Interviewer: The target is a WxcM-like domain-containing protein from Prevotellaceae: MEKKEEIILLPKIFDPRGSLTVTEEMKNIPFHIHRVEYLYGICQGKELEKYTEKESYKFYVALSGSFRITIQEDDDTKRDYMLNRPYQGLLIQGDTHYSIHDFSNGVVCLEIE

The starting antibody Fv, numbered sequentially along each chain, is: VH: QVQLQQSDAELVKPGASVKISCKASGYLSRGLIMHWAKQKPEQGLEWIGYINANTGETKYNEKFKGKATLTADKSSSTAYMQLNSLTSEDSAVYFCKRENSIHWGQGTTLTVSS VL: DIQMTQSPASLSVSVGETVTITCRASENINYNLAWYQQKQGKSPQLLVYAADDLIDGVPSRFSGSGSGTQYSLKINSLQSEDFGSYYCQHSKDYILTFGGGTRLEIK

This is the structural model for those sequences.
């Protein structure tokens, strides 16, 4: 069964005063950006159950801290991804069930759809 | 795993054209840029250019303008590179590679012989 | 256009030795540099991203460093599987620039 998710490496442009990372629709992610959400102030132990609908995409980045995404392929198969870099994201194709969990203290979880 | 499957090796005569394909297995081709690179035997890698499979946008290394033409077919998740007016200098392995991904195609060997 | 100069072009070393490969850019590239390993007859494999971020699964004997115009890949305690070719790569606005490569051979 083909995977519906992929780690995307985004550019990191270093400056001594701070680094820059760019996400560009239809260039380094394969969809038009319609909505940007970021989750912060997350209670320890919080777990989110998610589903990306058919013909939709989700893209997740840890802007600070870390979190884990578990992809549920079927009852016996799960794949885990740790996100802990602001220049690395997980792209999730539609019709995918997943959970987001193991949020670190002070995490900012970016979701682009 | 996403795999990039390139077409088989080609043996062609000088002056001919060839079209090399790169098909993404499980590929989400909308907006992701596909790069192409050339590697002559025992030599380094040269960037040829890219195509954005969703928009059709291309950009070429100046050295390859007129030599290479990049196209894509969204419905088949396949990118193509056509090489024209072949000479022995075009004998090389050609790779496709997705933008911001660890995945490269396996390479397509082109041999141009008289 | 940005030029990437990679040195040395080739190197003969023994298993267990430490190797440093250098890339010099014609202008500041702000850590936007990757390192690849390529075995004979195979596709390049990414080792290091963003100058110093080691890709998951790559042995810790590999490390990247540098800033500005000068970057290095260091391989400590070489293993037999480390012989092959190494390339640096810079990218800007989706344009890729490769270094000339370093052929690492067994002495």

The structures and binding effects discussed here are computed, not measured.

What does VH I33T with VL Y31A/D53N do?

Designer: It scores below the start. VH Ile33 originally lies against target Lys27, VL Tyr31 against target Phe14, and VL Asp53 forms a salt bridge with target Arg85. Losing nonpolar surface and a charge could both hurt, but the mutant has no reliable pose to show which matters.

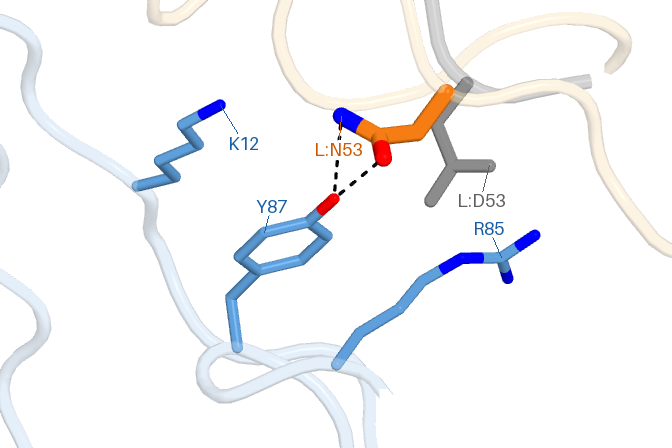
VL D53N near target Lys12, Arg85 and Tyr87, with the old side chain gray, the new one orange and target residues blue. Each close-up shows one of several predicted models, with close polar atoms joined by dashes; the text goes by what most predictions agree on, which may be fewer bonds.

Interviewer: And VL N32Q?

Designer: That scores far above the start and becomes the working design. In CDR-L1, Asn32 only grazes target Lys12, whereas glutamine rests against target Ile13, probably thanks to its extra methylene. VH Tyr27 also gains a backbone hydrogen bond to target Gln93.

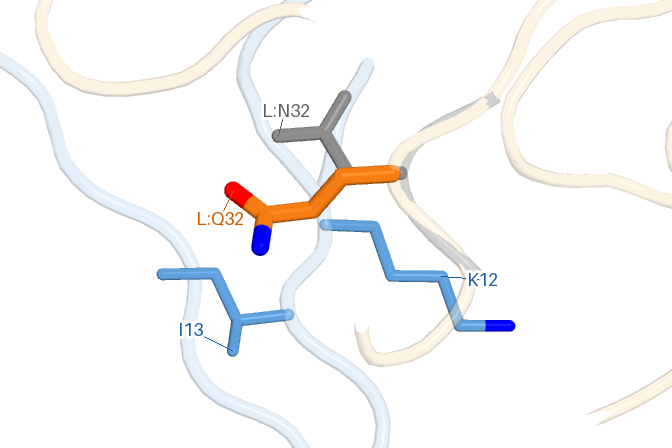
VL N32Q beside target Lys12 and Ile13.

Interviewer: How about VH N54T with VL Y49R?

Designer: The pair is predicted to be highly damaging. VH Thr54 keeps the contact with target Met26. At VL framework position 49, tyrosine lies against target Leu9, Leu10 and Tyr87; arginine makes backbone hydrogen bonds there but retains only the Leu9 packing. I suspect the missing ring, though the mutations are not separated.

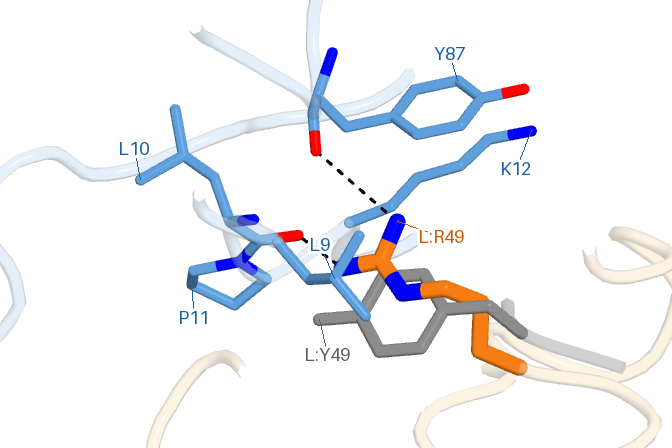
VL Y49R among target Leu9, Leu10 and Tyr87.

Interviewer: What about VL Y49V alone?

Designer: It scores far below the working design. Valine hardly reaches target Leu9 and loses the other contacts, including the hydrogen bond to the target Leu10 backbone. Being hydrophobic seems insufficient without tyrosine's reach and hydroxyl.

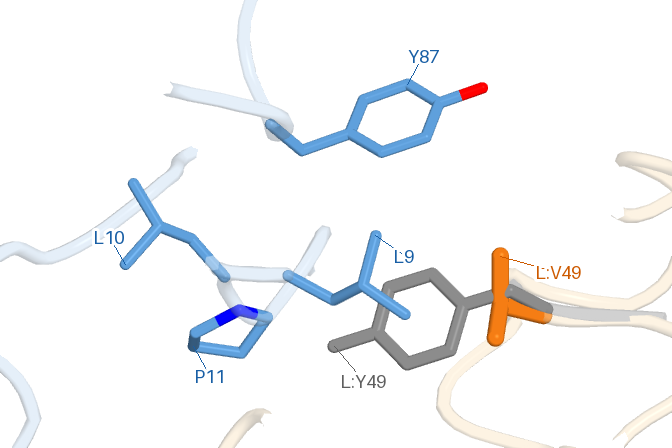
VL Y49V facing target Leu9, Leu10 and Tyr87.

Interviewer: How does VH L32D/R98H fare?

Designer: The prediction is severe damage. VH Leu32 covers target Asn28, Ile29 and Pro30, while aspartate keeps only Pro30. In CDR-H3, histidine, shorter and mostly neutral, loses Arg98's salt bridge to target Glu6. Either loss could be responsible.

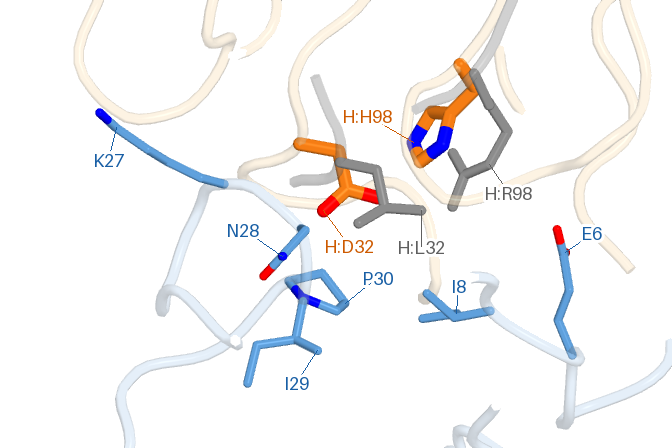
VH L32D/R98H with target Glu6, Asn28, Ile29 and Pro30.

Interviewer: And VH Y27F/R30Y with VL L54Y?

Designer: This mutant falls far below the working design. VH Phe27 keeps some packing but loses Tyr27's backbone hydrogen bonds to target Glu2 and Gln93. VH Tyr30 finds no lasting partner, where arginine was already marginal. VL Tyr54 gains a backbone bond to target Arg85, but VL Asn30 loses contacts with target Ile13 and Phe14.

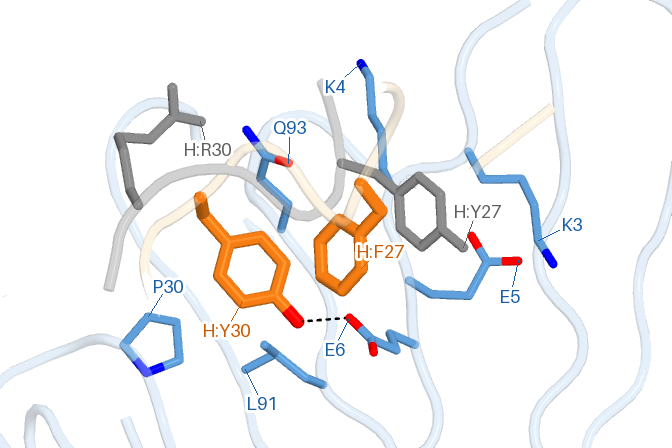
VH Y27F/R30Y near target Lys3, Glu6, Pro30 and Gln93.

Interviewer: What happens with VH G26S/L32A and VL Y94W?

Designer: They are predicted to be very damaging. VH Ser26 preserves the backbone bond to target Glu2, but VH Ala32 gives up leucine's packing. In CDR-L3, tryptophan extends to target Asn28 yet, lacking tyrosine's hydroxyl, loses the hydrogen bond to target Glu24. The blame cannot be divided.

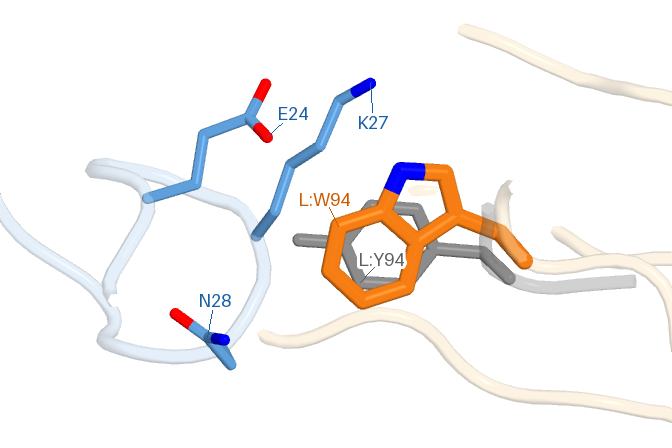
VL Y94W against target Glu24, Lys27 and Asn28.

Interviewer: And VH R30K/M34L with VL Q32N?

Designer: That scores below the working design. Both VH positions have little or no target contact before or after. Restoring VL Asn32 weakens the Ile13 contact on the target, which fits the earlier gain from glutamine.

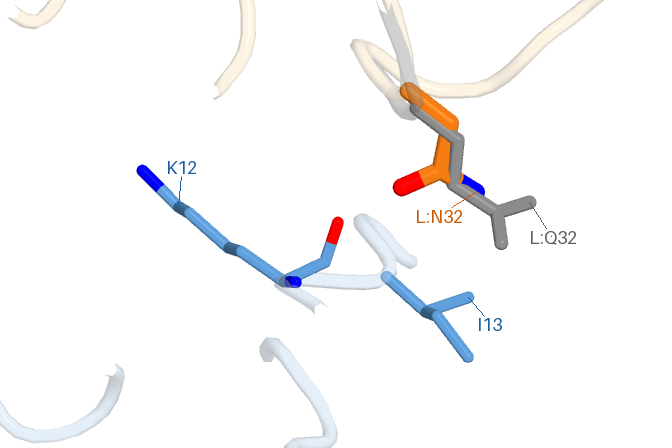
VL Q32N near target Lys12 and Ile13.

Interviewer: What if VL Q32N comes with VH G31F?

Designer: Then the predicted damage is large. VL Asn32 again falls short of target Ile13. VH Phe31, like the glycine, merely brushes target Pro30. It might strain CDR-H1, but the contacts don't explain the larger drop.

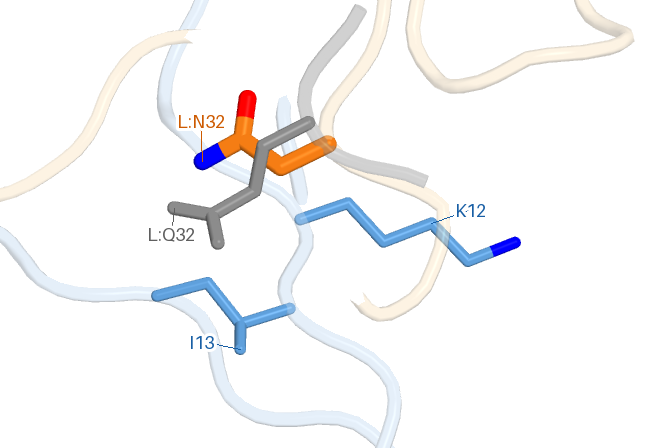
VL Q32N alongside target Lys12 and Ile13.

Interviewer: How about VH Y27R with VL A50G?

Designer: The mutant scores below the working design. VH Arg27 rests on target Gln93, abandoning tyrosine's contacts with target Lys3, Lys4 and Glu6. VL Gly50 trades packing against target Lys12 for a backbone hydrogen bond. VL Asp52 gains a salt bridge to that lysine, apparently without compensating.

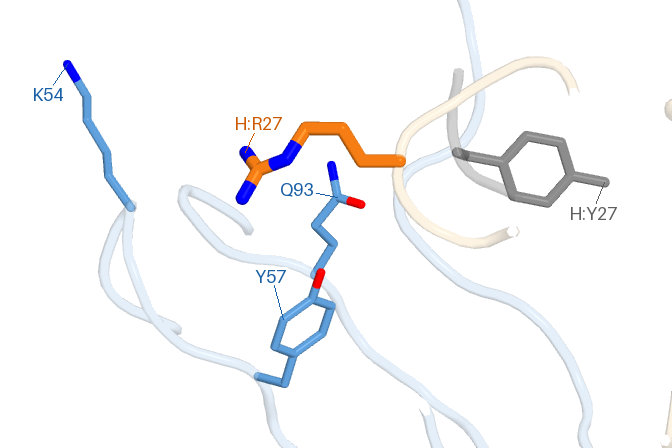
VH Y27R near target Lys54, Tyr57 and Gln93, with the old binder laid onto the new pose.

Interviewer: And VH N54D/N100G?

Designer: It is predicted to be advantageous and becomes the working design. VH Asp54 stays against target Met26. In CDR-H3, Asn100's contacts with target Glu6 and Ile8 give way to a main-chain hydrogen bond between Gly100 and target Leu9. Glycine may let the loop fit that strand more closely, although Asp54 could contribute too.

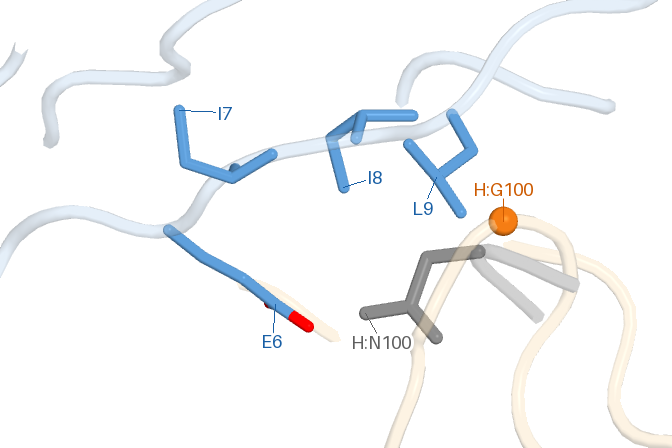
VH N100G along target Glu6, Ile7, Ile8 and Leu9.

Interviewer: What does VH L28F with VL D53I/I55H do?

Designer: It scores far below the working design. VH Phe28 gains contact with target Glu6, and VL His55 loses a faint one with target Leu9. VL Ile53 still meets target Tyr87 but can neither hydrogen-bond to it nor pair with target Arg85, plausibly the main cost.

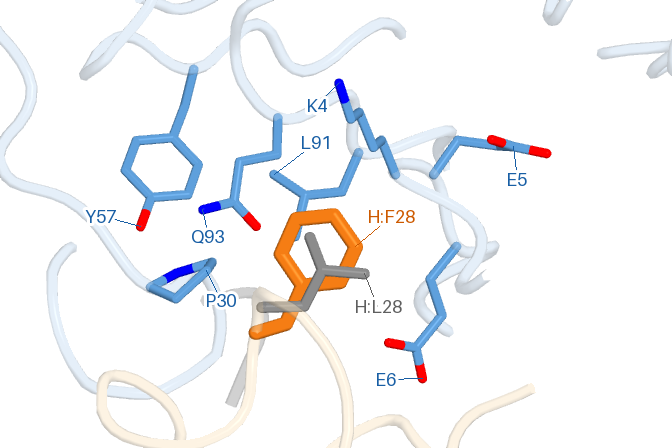
VH L28F near target Glu6, Tyr57 and Gln93.

Interviewer: And VH Y27G/L32A with VL N30K?

Designer: This combination scores above the working design and replaces it. VH Gly27 makes a backbone bond to target Tyr57 instead of Gln93, while VH Ala32 keeps only light contacts. VL Lys30 retains the packing against target Ile13 and Phe14 and the main-chain bond to Phe14. VH Ile102 newly meets target Ile7, and VL Ala50 target Tyr87. A smaller CDR-H1 may let the Fv settle differently, but no single mutation can take credit, and L32A also appeared in a losing mutant.

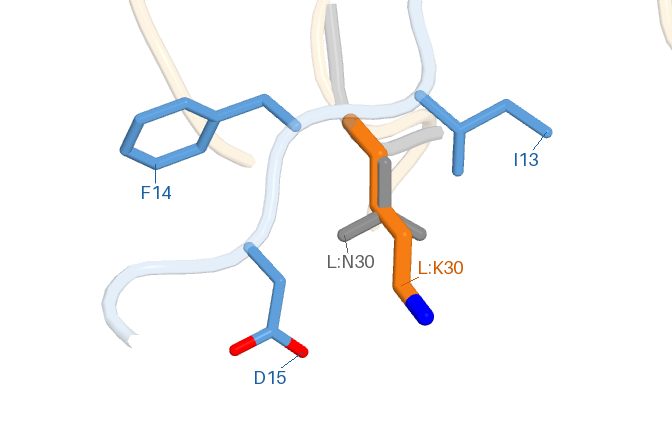
VL N30K beside target Ile13, Phe14 and Asp15.

Interviewer: What about VH R30N?

Designer: It is predicted to be tolerated, scoring about level, so the working design keeps arginine. That residue only skims target Met26 and Pro30, and asparagine makes no stable contact, so little seems at stake.

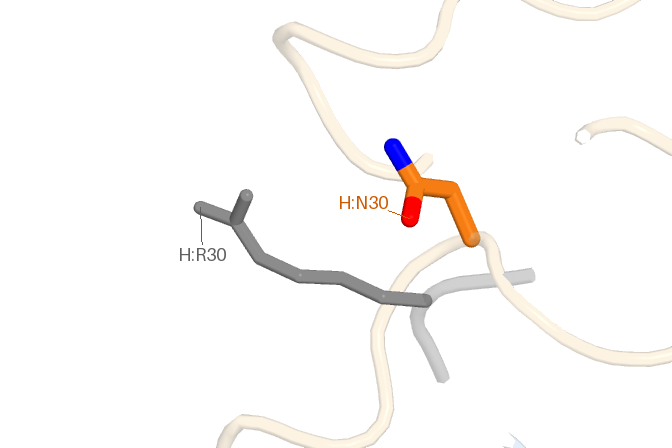
VH R30N, with no target residue close enough to be drawn.

Interviewer: How does VH I102L with VL D53R fare?

Designer: It lands far below the working design, with no dependable pose. VH Ile102 had rested against target Ile7 and Leu9, where leucine's different branching may fit poorly. VL Arg53 would put a positive charge beside target Arg85, so repulsion is a reasonable guess.

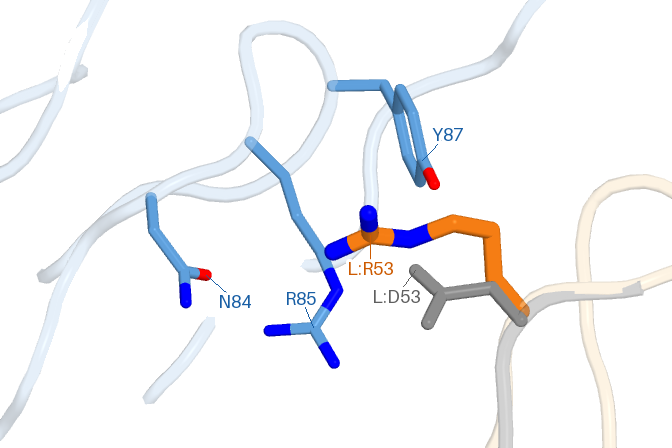
VL D53R near target Asn84, Arg85 and Tyr87, with the mutant laid onto the earlier design's pose.

Interviewer: And VH S101F/I102T with VL Y94P?

Designer: Heavy damage is predicted, and the pose is again uncertain. VH Phe101 adds bulk where serine just reaches target Glu6, VH Thr102 brings polarity to a hydrophobic contact, and VL Pro94 removes the ring and hydroxyl that engage target Lys27 and Glu24. Any of these might matter.

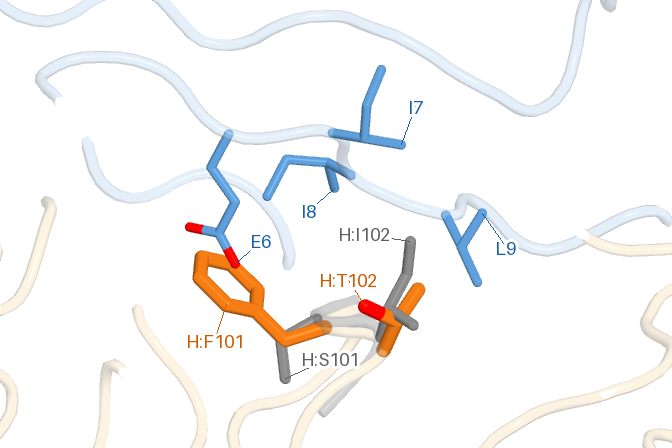
VH S101F/I102T near target Glu6, Ile7 and Leu9, with the mutant laid onto the earlier design's pose.

Interviewer: Which design comes out best?

Designer: The one carrying VH Y27G/L32A/N54D/N100G and VL N30K/N32Q, which scores far above the start and has a confidently predicted interface: VH: QVQLQQSDAELVKPGASVKISCKASGGLSRGAIMHWAKQKPEQGLEWIGYINADTGETKYNEKFKGKATLTADKSSSTAYMQLNSLTSEDSAVYFCKREGSIHWGQGTTLTVSS VL: DIQMTQSPASLSVSVGETVTITCRASENIKYQLAWYQQKQGKSPQLLVYAADDLIDGVPSRFSGSGSGTQYSLKINSLQSEDFGSYYCQHSKDYILTFGGGTRLEIK

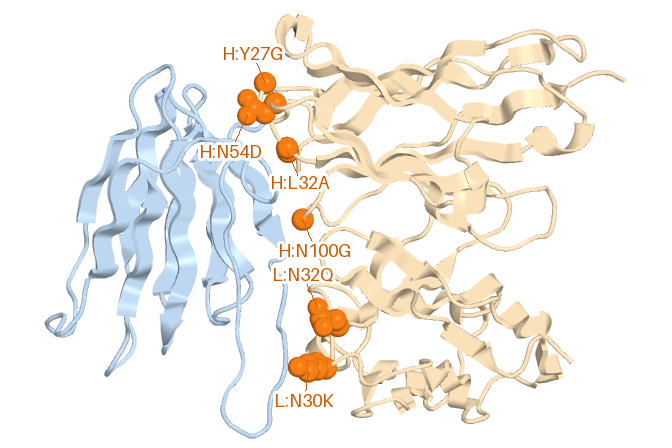
The whole final complex, with the target pale blue, the binder pale orange and side chains that differ from the start as orange spheres.

Interviewer: So what does this target want from a binder?

Designer: The predictions most clearly favor tyrosine at VL 49, against target Leu9, Leu10 and Tyr87, and glutamine at VL 32, reaching target Ile13. On evidence from combined mutations, they also favor VL Asp53 opposite target Arg85, VH Arg98 opposite target Glu6, VL Tyr94 bonding to target Glu24, and VH Ile102 against target Ile7 and Leu9. Glycines at VH 27 and 100 and alanine at VH 32 suit the best design, though none is assessed alone, and VH 30 seems to matter little. The predictions argue against shortening VL 32, replacing the ring at VL 49, or removing or reversing the charges in those salt bridges.